# A helical minibinder against a glutaredoxin domain

The target is a glutaredoxin domain-containing protein from saccharomyceta.

Target sequence: MRVRILAVFSKSTCPYCRAAKSLLREKGASFHVVELDQVANVIDDGPEIQAALAELTGQRTVPNIFINKKHIGGNSDLQAKKKELPDLLKEAGAV

Starting design: MSEREEERIKEEIIELLFEFIEYFSEFVNNPGKSHSDDSRRKLRKLLRLLREAIRKLRRRRRKRS

Computed backbone of the complex, before any changes:
Amino acid sequence: MRVRILAVFSKSTCPYCRAAKSLLREKGASFHVVELDQVANVIDDGPEIQAALAELTGQRTVPNIFINKKHIGGNSDLQAKKKELPDLLKEAGAV
Amino acid sequence: MSEREEERIKEEIIELLFEFIEYFSEFVNNPGKSHSDDSRRKLRKLLRLLREAIRKLRRRRRKRS
């Protein structure tokens, strides 16, 4: 199980987040999702995680996508990499 | 050396985020199951460590001229 290598930081009501998850599922990828609007059910620190992402990557927005622990970007960045996704996912062990 | 220290802090933050994701996914995937006080405690500890690492990164950037 290699799901820890691929993560999508998401909000459950976000259409762009749904699009990114759909593309990854279409390619058969296993990935983690962190629904930042649902972290409050466990701990009340969703905004803190988003601030950490912004400090780390320069991107506060969702979806915020990492493949092989590397920052990919948002949905448009992922869609732009559609041709490379099969190789990227194979290298990450997500397929 | 100072840029290398910043990169080390960033790597620490990435590792903490992915460890958090692993434990957090258990809560999301098993919502009705009682998650032990130990599991909740581990998530809070990881977030505390994450906050501290981000504060270190911010202090580093603030002190650089």

The 65-residue binder lays helices 1 and 3 against the target. On helix 1, Phe18, Ile21 and Phe24 cover target strands and a neighboring helix, while Glu15 and Glu22 form salt bridges with target Lys69 and Arg4. Helix 3 brings nonpolar side chains to target Ile43, Ile49 and Ala52, and arginines to target Asp45 and Glu55.

However plausible they look, all structures and binding effects here are computed, not measured.

## 1. Mutant E15D/L17R/F18L

With E15D/L17R/F18L, predicted binding is reduced, and the binder cannot be placed reliably. Leu17 originally lies near target Phe9, Ile49, Leu53 and Leu56. Putting a charge among these nonpolar residues is probably costly, though the other substitutions may contribute.

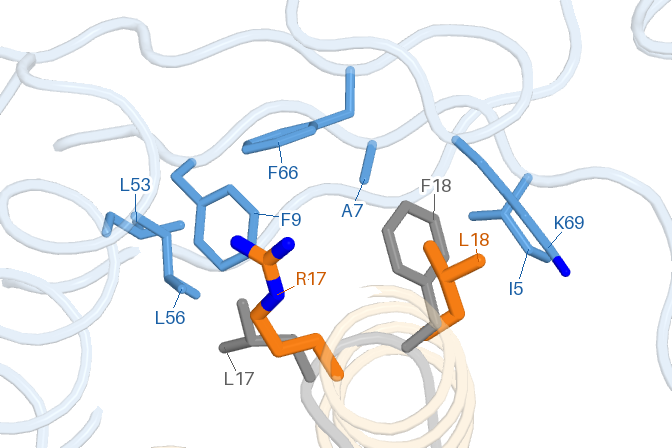
F18L and L17R near target Phe9, Leu53 and Phe66, with old side chains gray, new ones orange and target residues blue. Throughout, dashed lines are the polar contacts of just the one model drawn; the text follows the consensus of the predictions, so the two can differ.

## 2. Mutant I14L/E22H

I14L/E22H leaves predicted binding unchanged. Leu14 keeps target Leu56 and trades Lys69 for Phe66. His22 gives up the salt bridge to target Arg4, suggesting that this pairing is dispensable.

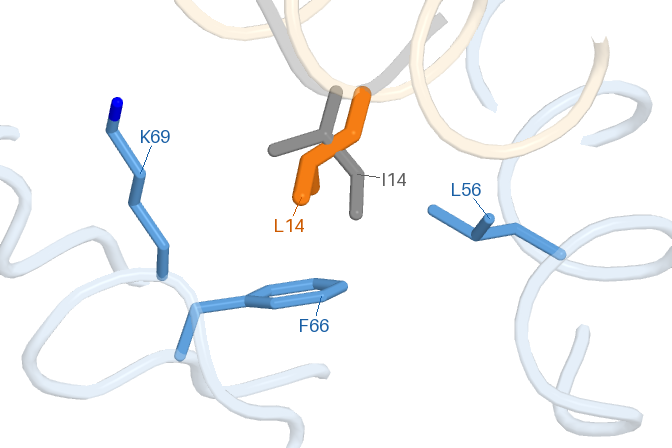
I14L beside target Leu56, Phe66 and Lys69.

## 3. Mutant E15D/F18V/F20K

E15D/F18V/F20K is predicted to be harmless. Asp15 still pairs with target Lys69, but Val18 and Lys20 lose the phenylalanines' contacts. The binder shifts, bringing its Leu17 against target Leu53 and its Val28 against target Glu35, which may compensate.

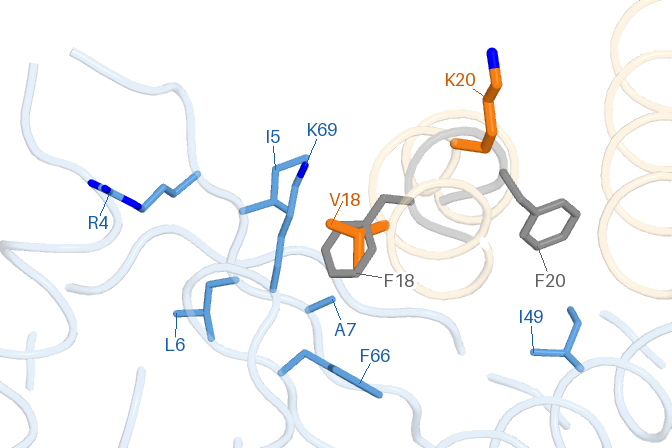
F18V and F20K with target Ala7, Ile49 and Phe66.

## 4. Mutant E22K/L47V/L50F

For E22K/L47V/L50F, predicted affinity holds steady. Lys22 cannot pair with target Arg4. On helix 3, the shorter Val47 lets go of target Ile43 and Ile49, while the larger Phe50 reaches Ile49, perhaps offsetting the loss.

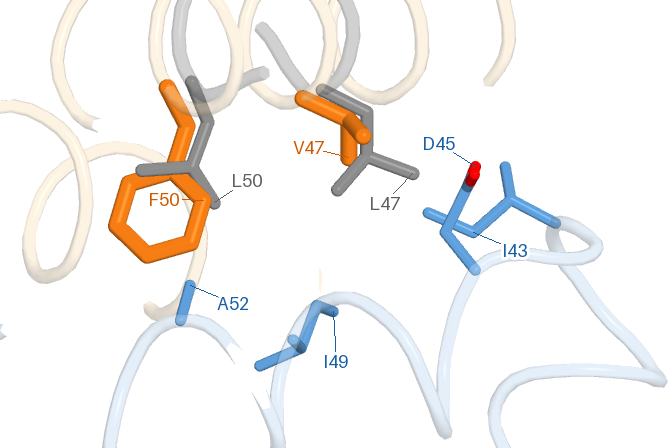
L47V and L50F near target Ile43, Asp45, Ile49 and Ala52.

## 5. Mutant F24S

F24S makes no appreciable difference to predicted binding. The ring covered target Val34, Val39 and Val42, whereas serine only grazes Val39. Binder Phe20 now meets that valine, and the binder's backbone at Ile21 hydrogen-bonds to target His32, so neighbors seem to fill in.

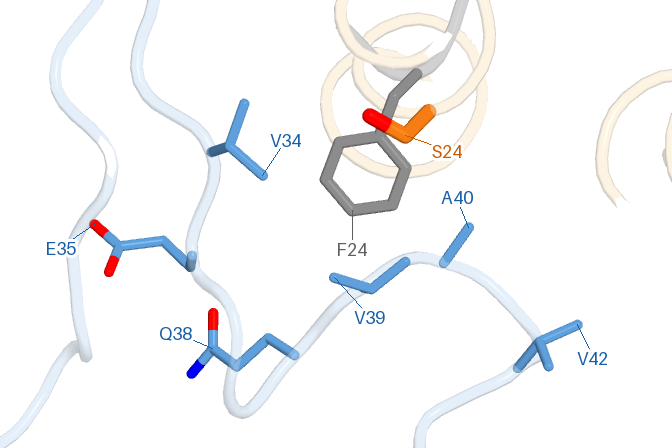
F24S facing target Val34, Val39 and Val42.

## 6. Mutant E15D/S25A/R51K

The calculation is indifferent to E15D/S25A/R51K. Asp15 preserves the bridge to target Lys69, and Lys51 pairs with target Asp45 and Glu48. Ala25 forfeits a hydrogen bond to target His32, and binder Glu22 parts from target Arg4, with no evident net cost.

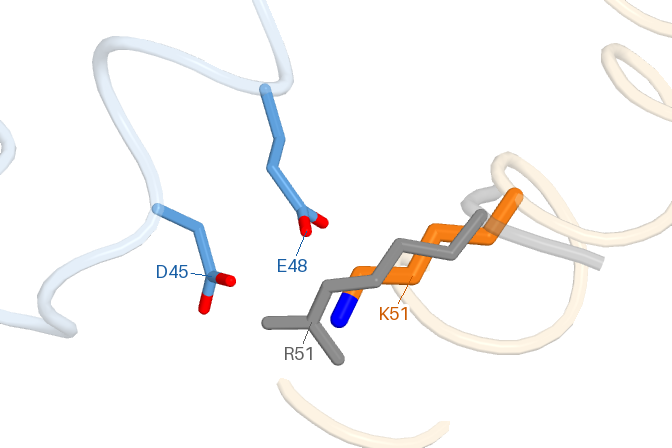
R51K beside target Asp45 and Glu48.

## 7. Mutant I14V/L47A/R51K

After I14V/L47A/R51K, the modelled interaction is about as strong as before. Val14 retains target Leu56 and Lys69. Ala47 touches only target Asp45, and Lys51 forms no salt bridge this time. New contacts, including binder Leu43 with target Ile43, may balance these losses.

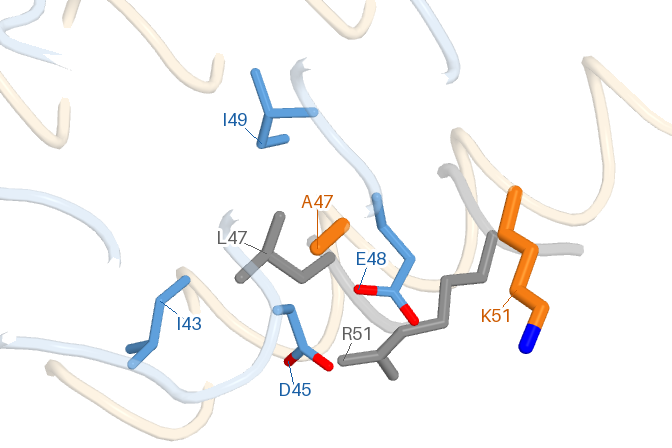
L47A and R51K with target Ile43, Asp45, Glu48 and Ile49.

## 8. Mutant I14T/E22L

I14T/E22L is neutral in the calculation. The more polar Thr14 only brushes target Leu56 and Lys69. Leu22 exchanges the salt bridge to target Arg4 for contact with Ile5 and His32, so this spot evidently accepts a nonpolar side chain.

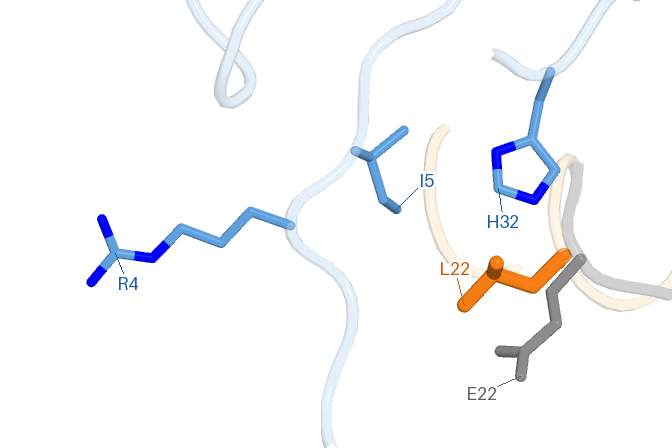
E22L near target Arg4, Ile5 and His32.

## 9. Mutant I21A

I21A improves predicted binding and becomes the working design. Isoleucine rested on target Phe9, His32 and Val34, while alanine hardly reaches the strands. Meanwhile, binder Leu17 gains target Phe9, and binder Phe20 gains target Val34 and Val39. Removing a branched side chain probably lets helix 1 settle more snugly.

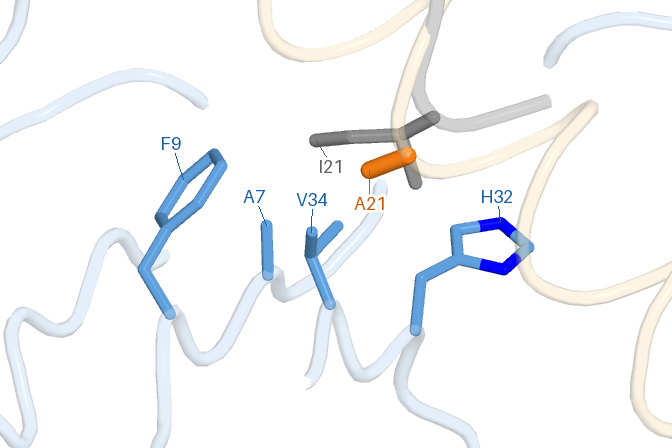
I21A over target Ala7, Phe9, His32 and Val34.

## 10. Mutant M1S/I14L/L47S

With M1S/I14L/L47S, predicted affinity rises, and all three substitutions are carried forward. Binder position 1 makes no lasting contact either way. Leu14 adds target Phe66 to Leu56 and Lys69. Ser47 gives up target Ile43 and Ile49 but hydrogen-bonds to Asp45, a natural partner for a hydroxyl. Either interface change could account for the gain.

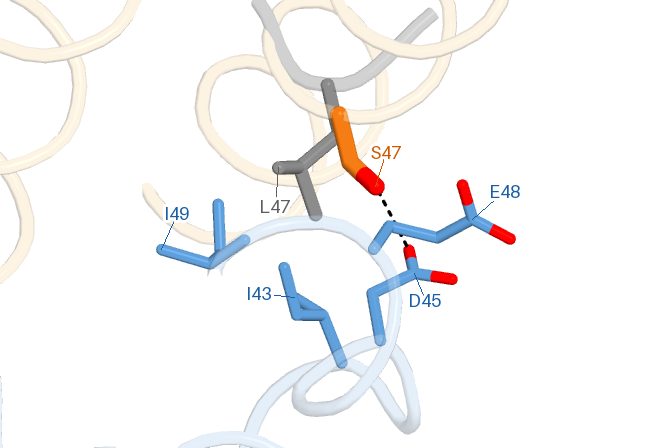
L47S among target Ile43, Asp45, Glu48 and Ile49.

## 11. Mutant E22F/F24Y/I54V

E22F/F24Y/I54V is favored by the calculation and becomes the working design. Phe22 only skims target His32, which Glu22 had come to rest against. Tyr24 keeps target Val34 and Val39 and adds Val33, but leaves Glu35, Gln38 and Val42. On helix 3, Val54 touches target Glu55 as well as Ala52. These mixed changes single out no cause.

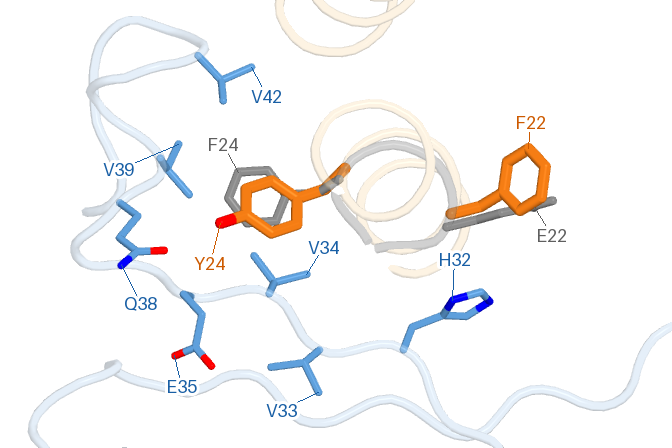
F24Y and E22F near target His32, Val33, Val34 and Val39.

## 12. Mutant L43A/L57N

Under L43A/L57N, predicted binding is unchanged. Binder position 43 lies at the fringe of target Val42 and Ile43 with either side chain. Asn57 adds a hydrogen bond to target Glu55, but binder Arg40 loses one to the target backbone at Val42, perhaps an even trade.

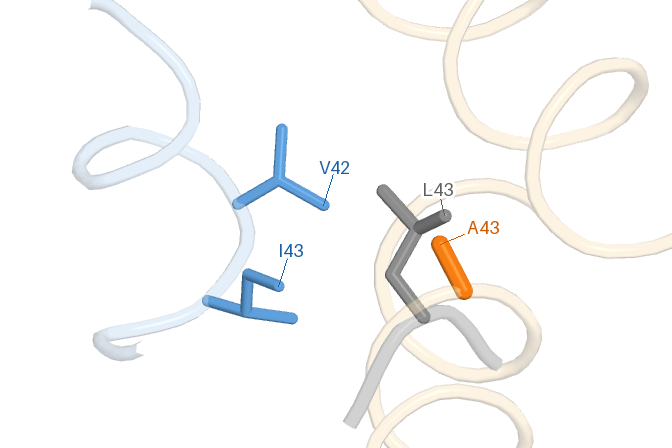
L43A beside target Val42 and Ile43.

## 13. Mutant F22K/S47D/R58Y

F22K/S47D/R58Y is predicted to be harmful. Lys22, like Phe22, scarcely meets target His32. Asp47 touches target Ile43 but brings negative charge near Asp45 and Glu48, and Tyr58 removes a salt bridge to target Glu55. Both helix 3 changes plausibly spoil the match to this acidic surface.

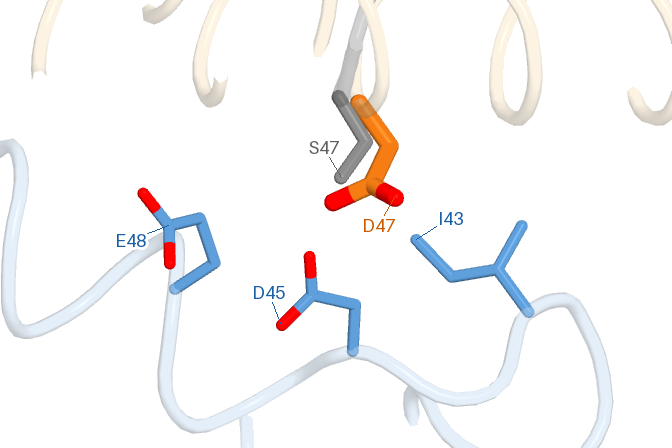
S47D near target Ile43, Asp45 and Glu48.

## 14. Mutant L17W/F18Y/Y24Q

With L17W/F18Y/Y24Q, predicted affinity falls sharply, and no dependable binding arrangement emerges. Tryptophan may be too bulky for Leu17's place against target Phe9 and Leu53. Tyr18 also brings a hydroxyl toward target Ala7 and Phe66, and Gln24 removes a ring from the target's valines, so the cause remains uncertain.

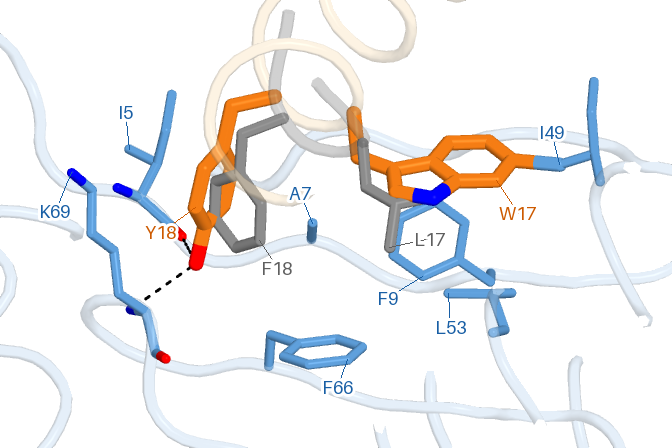
F18Y and L17W with target Ala7, Phe9, Leu53 and Phe66.

## 15. Mutant S36G/R51K

S36G/R51K leaves the modelled interaction much as it was. Binder position 36 sits in a loop that does not engage the target. Lys51 stays against target Glu48 without arginine's salt bridge, which apparently contributes little.

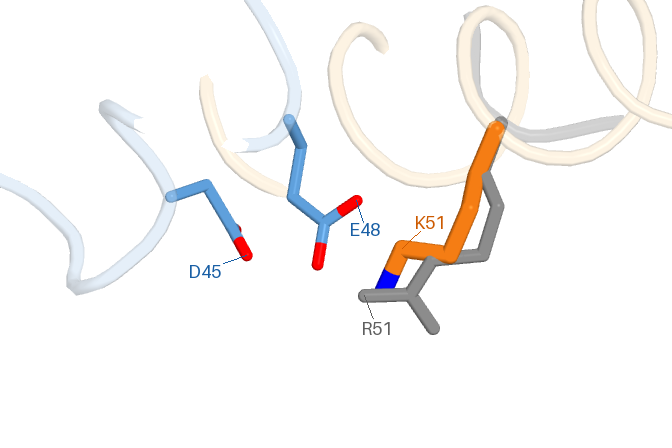
R51K with target Asp45 and Glu48.

## 16. Mutant F18M/S47A

F18M/S47A is predicted to be helpful, and both substitutions enter the working design. Met18 keeps target Ala7 and Phe66, exchanging Ile5 and Lys69 for Arg4 and Phe9. Ala47 rests on target Asp45, where Ser47 no longer held its hydrogen bond. Binder Leu17 and Leu50 both gain target Ala52. Flexible methionine may fit the strands better, but its effect cannot be separated from alanine's.

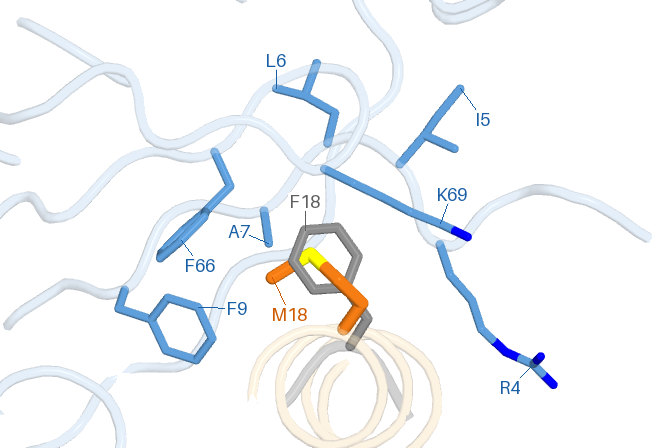
F18M against target Arg4, Ala7, Phe9 and Phe66.

## 17. Mutant M18L/R61H

M18L/R61H has no clear effect on predicted affinity. Leu18 keeps target Phe66 and otherwise shifts to Ile5 and Lys69. His61 loses arginine's salt bridge and backbone hydrogen bond to target Glu55, apparently at little cost. The tolerance of Leu18 here points toward Arg17 as the problem in mutant 1.

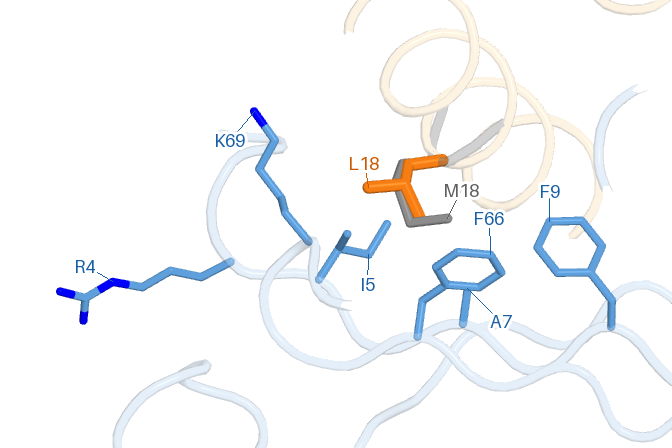
M18L near target Ile5, Phe9, Phe66 and Lys69.

## 18. Mutant L14V/Y24F

L14V/Y24F is neither favored nor disfavored by the calculation. Val14 loses target Phe66, while binder Glu19 finds a salt bridge to target Arg4. Phe24 covers target Val34, Val39 and Val42 just as tyrosine now does, so the hydroxyl seems unnecessary.

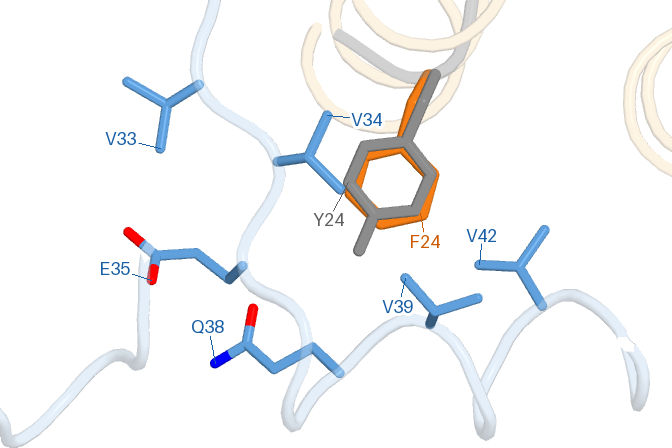
Y24F over target Val34, Val39 and Val42.

## 19. Mutant L17M

With L17M, the modelled interaction gets weaker. Methionine keeps target Phe9 and Leu53 but loses Ala52. That contact also lapsed harmlessly in mutant 18, so the likelier explanation is that leucine's branched shape fills this hydrophobic site better.

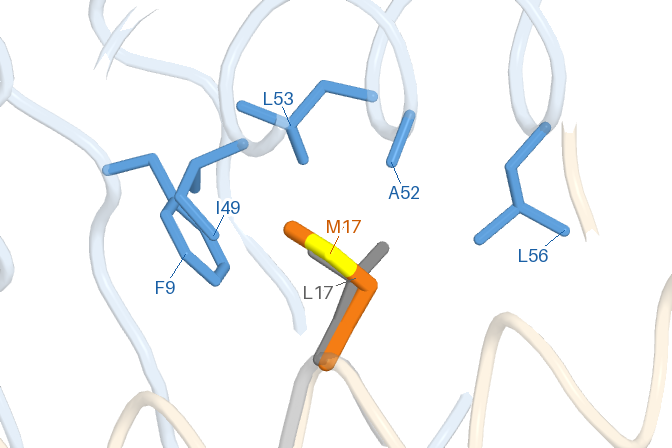
L17M among target Phe9, Ala52 and Leu53.

## What the target wants

The best design overall is mutant 16, which carries M1S/I14L/F18M/I21A/E22F/F24Y/L47A/I54V. Its predicted binding is greatly improved over the start, and its interface is modelled with confidence.

Final design: SSEREEERIKEEILELLMEFAFYYSEFVNNPGKSHSDDSRRKLRKLARLLREAVRKLRRRRRKRS

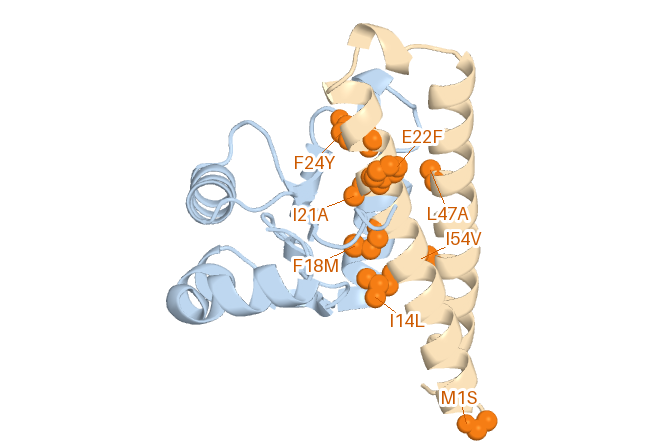
The final complex, with the target pale blue, the binder pale orange and side chains that differ from the start as orange spheres.

The predictions favor a close-fitting nonpolar face on helix 1. Binder position 17, against target Phe9, Ala52 and Leu53, prefers leucine: methionine alone reduces predicted binding, and the mutants containing arginine or tryptophan are also disfavored. Position 21, over the target strands, does better with alanine than isoleucine.

The surrounding binder positions are more forgiving. Medium nonpolar side chains suit 14 and 18, near target Leu56 and Phe66. Aromatic rings at 20 and 24 cover target Ile43, Ile49 and the nearby valines, though each can be replaced in some settings. Either acidic residue at 15 pairs with target Lys69, and 22 needs no charge.

On helix 3, the predictions favor a small, uncharged residue at 47, nonpolar residues at 50 and 54 against target Ala52, and positive charge facing target Glu48 and Glu55, although the salt bridges from 51 and 61 appear individually expendable. The changes to avoid are replacing Leu17, restoring bulk at 21, and making helix 3 more negative where it faces the target's acidic residues.